# Side-chain replacements in a nanobody against a DUF1844 protein

The target was the DUF1844 domain-containing protein from a Planctomycetaceae bacterium: MTDETQPTSSEGADEAEARRRDLENLPPPRFETLIQILSTQAVVALGMVPGPNGEVTREMPLARHFIDLLAILEEKTKGNRTPEENRNIDTALHELRIAFTHTSNQLKK

The starting nanobody, numbered sequentially rather than by an antibody scheme, was: EVQLVESGGGLVQPGGSLRLSCAASGFIFRVYSISWVRQAPGKGLEWVSYISKKGGNTNYADSVKGRFTISRDNSKNTLYLQMNSLRAEDTASYYCARGYDSLSYIGVWGQGTLVTVSS

Predicted structure:
Amino acid sequence: MTDETQPTSSEGADEAEARRRDLENLPPPRFETLIQILSTQAVVALGMVPGPNGEVTREMPLARHFIDLLAILEEKTKGNRTPEENRNIDTALHELRIAFTHTSNQLKK
Amino acid sequence: EVQLVESGGGLVQPGGSLRLSCAASGFIFRVYSISWVRQAPGKGLEWVSYISKKGGNTNYADSVKGRFTISRDNSKNTLYLQMNSLRAEDTASYYCARGYDSLSYIGVWGQGTLVTVSS
Repeated sequence: MTDETQPTSSEGADEAEARRRDLENLPPPRFETLIQILSTQAVVALGMVPGPNGEVTREMPLARHFIDLLAILEEKTKGNRTPEENRNIDTALHELRIAFTHTSNQLKK
Repeated sequence: EVQLVESGGGLVQPGGSLRLSCAASGFIFRVYSISWVRQAPGKGLEWVSYISKKGGNTNYADSVKGRFTISRDNSKNTLYLQMNSLRAEDTASYYCARGYDSLSYIGVWGQGTLVTVSS
């Protein structure tokens, strides 16, 4: 959570209500959720979306770290996935690796 | 259900303009910072722009700075991207994307809206 200005009392109430709603709507504990958690951290580290402080930053070694963790998840679960789960993890790894390479190439400019 | 839905894409000539919209539902939009991200056919994701939760801070990729404007209307739970002076290299699927915080471990992405810039 990042604040452009110090919170007022009405902003604190908004954030408290948002957290209550998030707790009521936690994603289901499925294999896809694990993929989404690791993928989200990778794309945050690639500088695609805001992180927990609300800022966009780029930390390429951290992005590689989360992609490698997702690759370990893929390897350790081989043979124990549904066809849909296979597609989800393969697609996530493919897209993250392409995004990593593309971002790396942009930084060389 | 937590959703972001993009709209406003289409075919446009170089030099033209488009305005993309991103409708949010199922979460409290006004407490999250949001990005626009794009993906050209066969290429990787590329960050385009960022806007803070209140809209007071914006930032843009160098490739779009001066041509694109991000904005939001928190009363309508909607994010916008005004794209002017479009070029062929702007051809891509455009996604709005919410990052995560300490309670929402999952980023939220839309399905994308296709922008094609061609003569």

All structures and effects described here were computed, and none was measured in an experiment.

## Trial 1: S33N

Binder S33, in CDR1, was replaced by asparagine. The serine lay against target P50 and G54 and hydrogen-bonded to the G54 backbone.

Predicted binding was reduced, so the starting design remained the baseline. The variant could not be placed reliably on the target. Asparagine may have been too long for so close an approach to the target backbone.

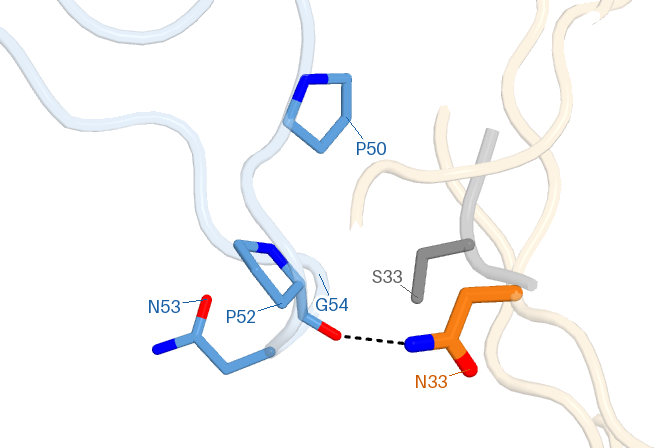
Binder S33N is shown with the old side chain in gray, the new one in orange, and target P50, P52, N53 and G54 in blue. Here and below, any dashes link polar atoms that lie close in one sampled model; some don't hold up in repeat predictions, and the text doesn't count them.

## Trial 2: S33G and Y105N

Binder S33, beside target P50 and G54, became glycine. In CDR3, Y105, which rested on target I37, became asparagine.

The modelled interface deteriorated sharply, and the pair was dropped. No dependable binding geometry emerged. Losing the serine hydroxyl, the aromatic cover over I37, or both could have been responsible.

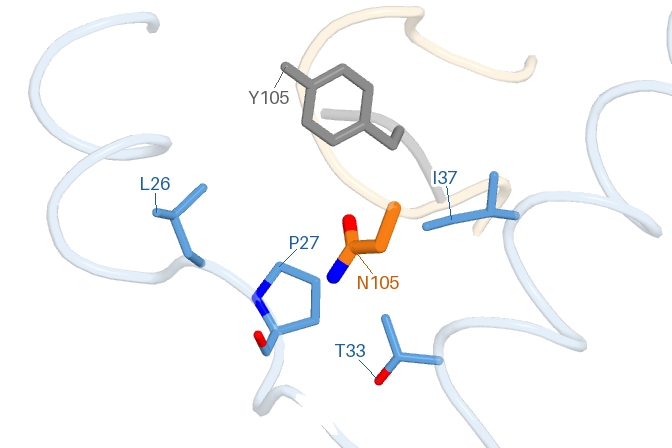
Binder Y105N is overlaid on the baseline pose near target L26, P27, T33 and I37.

## Trial 3: I34M and I106P

Methionine replaced CDR1 residue I34, which only grazed target P50. Proline replaced CDR3 residue I106, which nestled among target P27, Q36 and I37.

Together they were predicted to diminish binding greatly, and neither was kept. The binder's position became uncertain. Proline could have removed hydrophobic contact and distorted CDR3, but its effect was not separated from that of methionine.

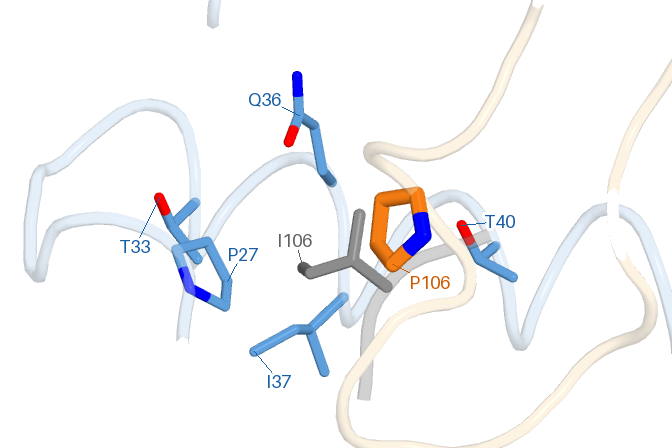
Binder I106P appears with target P27, T33, Q36, I37 and T40.

## Trial 4: S52R and K54Y

In CDR2, S52 became arginine and K54 became tyrosine. The serine had hydrogen-bonded to target E4, and the lysine had formed a salt bridge with target E11.

Predicted binding was improved, and this variant became the baseline. Binder R52 formed a salt bridge with target E55, while binder Y54 lay against target E11 and hydrogen-bonded to its backbone and to E15. These gains apparently outweighed the lost contacts, including those of binder Y50 with target P50 and G54. A cation and a hydroxyl donor both suit an acidic surface, though neither could be credited alone.

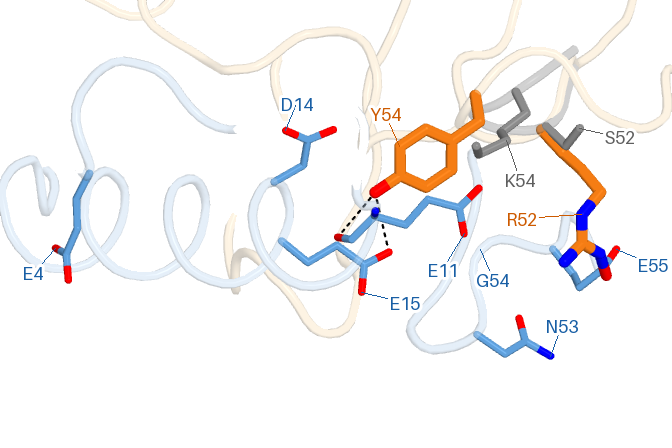
Binder S52R and K54Y are shown with target residues including E4, E11, E15 and E55.

## Trial 5: F27R

Arginine replaced F27 in CDR1, where the ring made only marginal contact with target R21.

Predicted binding fell steeply, and F27 stayed. No trustworthy model of the complex resulted. Phenylalanine here often supports the CDR1 fold, so the replacement may have unsettled the loop, besides bringing a positive charge near target R21.

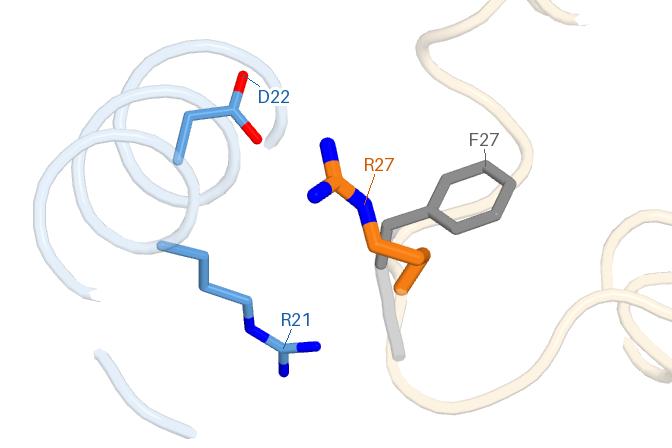
Binder F27R is superimposed on the baseline pose beside target R21 and D22.

## Trial 6: S33N and L103F

Binder S33N was tried again, now with L103F in CDR3. In this baseline, the serine still engaged target P50 and G54, and the leucine touched target E15.

The modelled interface deteriorated, and both replacements were discarded. Binder F103 reached target E15 and A18, whereas N33 kept target P50 but lost G54 and its hydrogen bond. Given trial 1, asparagine was a plausible cause.

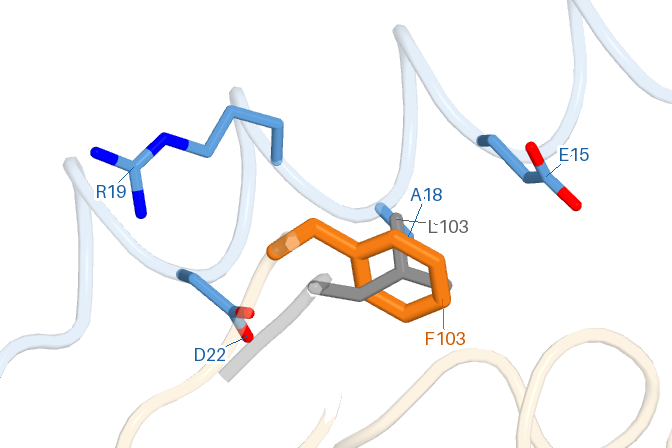
Binder L103F is drawn with target E15, A18, R19 and D22.

## Trial 7: S102M

CDR3 residue S102, which just brushed target R19, became methionine.

This was predicted to diminish binding, so serine was retained. Methionine made the same faint contact, leaving the result unexplained by the contacts.

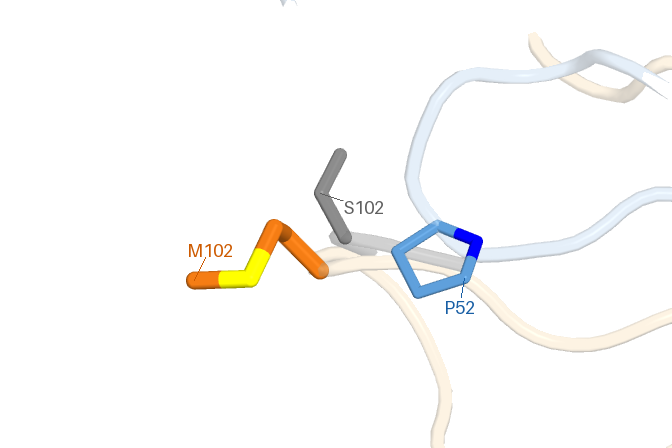
Binder S102M is shown near target P52.

## Trial 8: Y100G

Glycine replaced Y100 in CDR3. The tyrosine had leaned on target P52 and shared a backbone-to-backbone hydrogen bond with target P50.

The modelled interface improved, and Y100G joined the baseline. Glycine itself scarcely reached target T40, but binder L103 gained contact with target L23, while binder D101 lost its packing against P52. Removing the ring, or freeing the backbone, may have let CDR3 settle better against the target helix.

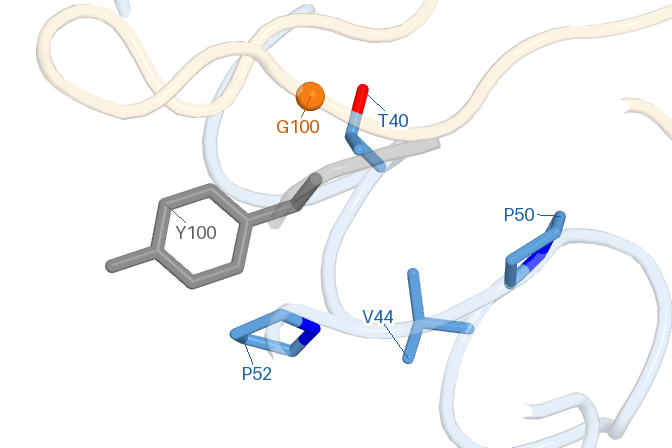
Binder Y100G appears with target T40, V44, P50 and P52.

## Trial 9: G99N

The adjacent CDR3 residue, G99, became asparagine. The glycine had lightly touched target V49 and P50.

Predicted binding was greatly reduced, and the baseline stood. The variant found no reliable orientation. This position may have lacked room for a side chain or needed a backbone shape that favors glycine.

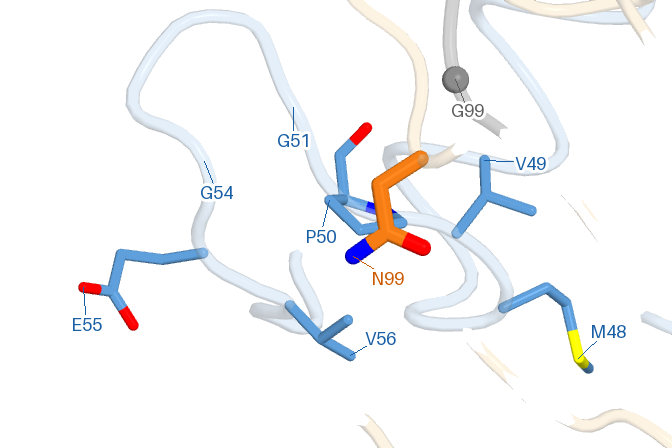
Binder G99N is laid onto the baseline pose beside target residues including M48, V49, P50 and G51.

## Trial 10: D101N

CDR3 residue D101, whose negative charge lay close to that of target D22, became neutral asparagine.

Predicted binding was essentially unchanged, and D101 stayed. Asparagine only skimmed target D22 and P52. The apparent repulsion had probably cost little.

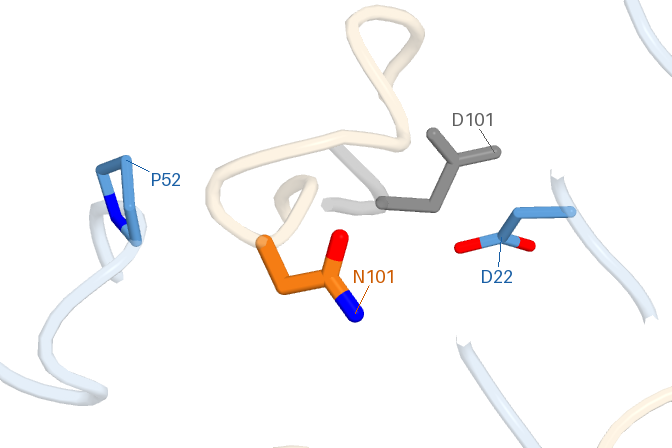
Binder D101N is shown with target D22 and P52.

## Trial 11: Y50N and L103Y

Asparagine replaced CDR2 residue Y50, which touched target E55 and V56 and hydrogen-bonded to E55. Tyrosine replaced binder L103, which now lay against target R19, D22 and L23.

The modelled interface neither improved nor deteriorated appreciably, and the pair was not adopted. Binder N50 kept target V56 and hydrogen-bonded to the G54 backbone, while Y103 retained the leucine's partners. Binder R52 added contacts with target N53 and G54. Both positions seemed tolerant, although opposing effects could have cancelled.

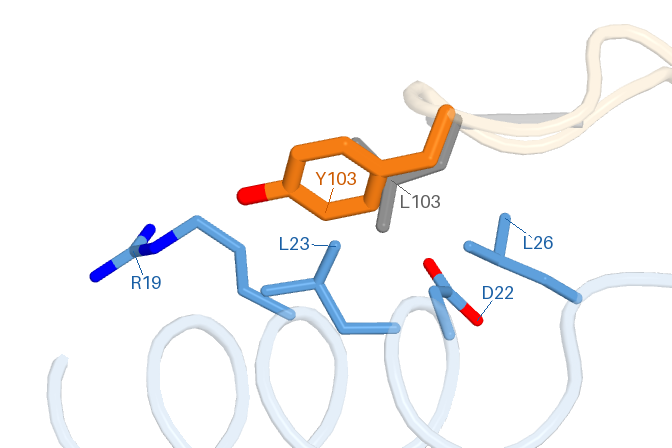
Binder L103Y is drawn beside target R19, D22, L23 and L26.

## Trial 12: A97K

At the base of CDR3, A97 became lysine. The alanine had made slight contact with target V49 and P50.

A large loss of predicted binding followed, and the replacement was rejected. Lysine found no stable partner and the binder shifted, gaining some contacts but losing the packing of R30 on target D14 and the hydrogen bond from S33 to target G54. The long, charged side chain probably did not fit the original arrangement.

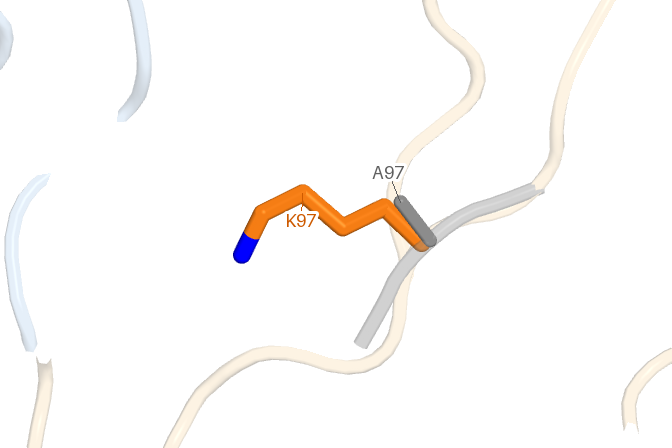
Binder A97K is shown with the old binder laid onto the new pose and no target residue close enough to draw.

## Trial 13: D101K

Binder D101, near the like-charged target D22, had its charge reversed by lysine.

Predicted binding stayed about level, and the baseline was kept. Lysine formed a salt bridge with target E15 rather than D22. Meanwhile, binder V31 lost target E15, and binder L103 lost target R19 and L23, so lost packing may have offset the new attraction.

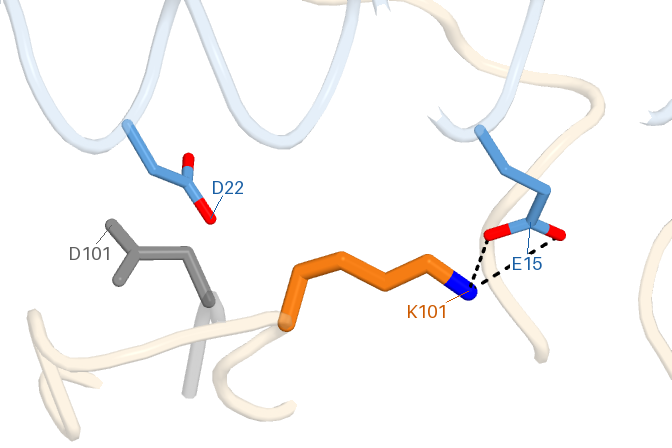
Binder D101K appears with target E15 and D22.

## Trial 14: I28T and A97Q

Threonine replaced CDR1 residue I28, which covered target E17, A18 and R21. Glutamine replaced binder A97, at the edge of target V49 and P50.

The modelled interface deteriorated markedly, and neither was carried forward. Binder T28 kept target A18 and hydrogen-bonded to R21, while Q97 pressed against target V49. As with A97K, binder R30 lost its packing on target D14, and S33 lost its bond to target G54. That resemblance suggested crowding at position 97, though I28T may have contributed.

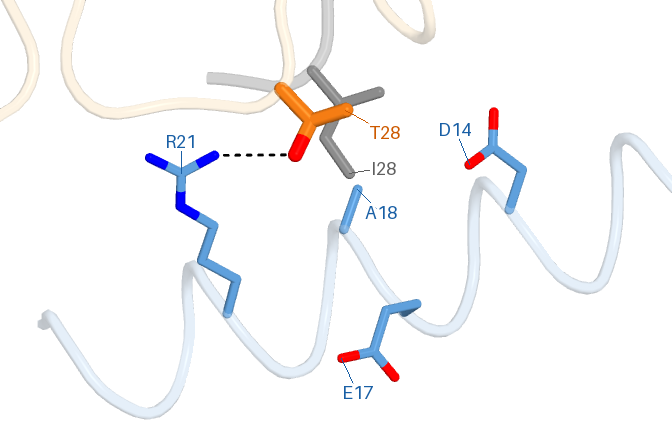
Binder I28T is shown with target D14, E17, A18 and R21.

## Trial 15: Y50D

Aspartate replaced binder Y50, the CDR2 tyrosine contacting target E55 and V56.

There was little change in predicted binding, and tyrosine remained. Aspartate kept only V56, while binder S35 gained contact with target V49. As in trial 11, the ring and its hydrogen bond to E55 appeared dispensable.

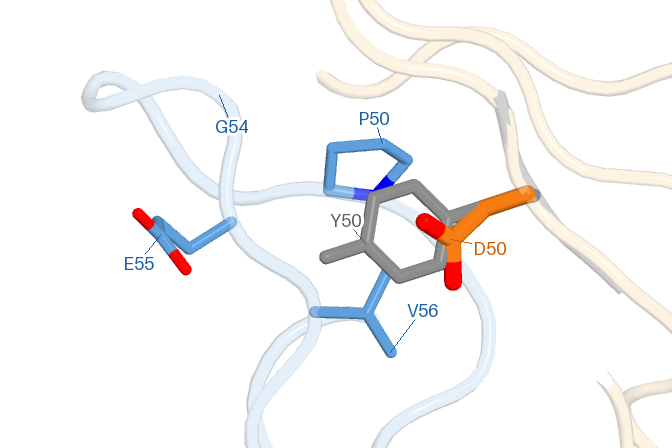
Binder Y50D is drawn with target P50, G54, E55 and V56.

## Trial 16: G99R

Binder G99, just within reach of target V49 and P50, became arginine.

The replacement was predicted to diminish binding severely and was dropped. Arginine touched target G51 and P52 and hydrogen-bonded to the G51 backbone, so its contacts did not explain the loss. Together with G99N, it suggested a need for glycine's small size or backbone freedom.

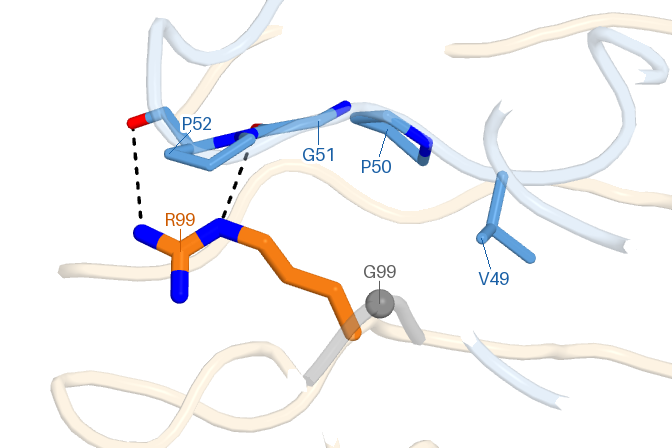
Binder G99R appears with target V49, P50, G51 and P52.

## The final design

The best design carried S52R, K54Y and Y100G. Its interface was modelled with confidence, and its predicted binding was greatly improved over the start.

Its sequence was: EVQLVESGGGLVQPGGSLRLSCAASGFIFRVYSISWVRQAPGKGLEWVSYIRKYGGNTNYADSVKGRFTISRDNSKNTLYLQMNSLRAEDTASYYCARGGDSLSYIGVWGQGTLVTVSS

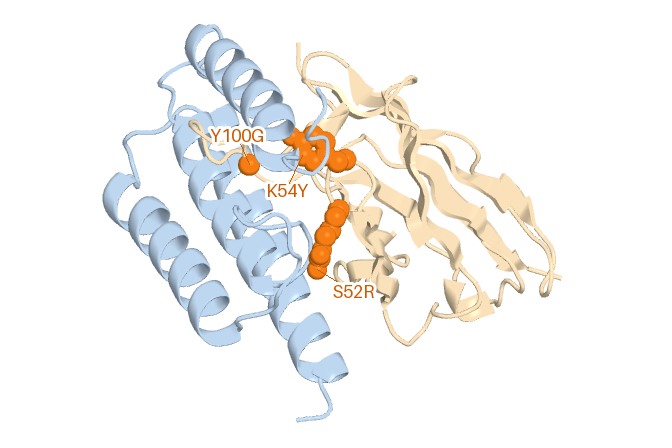
The whole final complex shows the target in pale blue, the binder in pale orange, and the side chains that differ from the start as orange spheres.

## What the predictions favored

The predictions favored cations and hydrogen-bond donors facing the target's acidic residues: binder R30 at D14, K53 and Y54 around E11 and E15, and R52 at E55. Hydrophobic binder residues I28, L103 and I106 covered the target helices. Framework residues V37, L45, W47 and W109 gathered around target M48 and V49, although they were never varied.

Near the target loop from V49 to G54, the preferred binder residues were small: serine at 33, alanine at 97, and glycine at 99 and 100. Binder positions 50 and 101 tolerated different chemistry without predicted gain.

The predictions argued against enlarging binder positions 33, 97 or 99, and against arginine at 27 or methionine at 102. Less certainly, because they were changed only in pairs, I28, Y105 and I106 were best kept. A new salt bridge or hydrogen bond was not enough by itself, and it was safer to preserve the small residues that appeared to let the loops fit.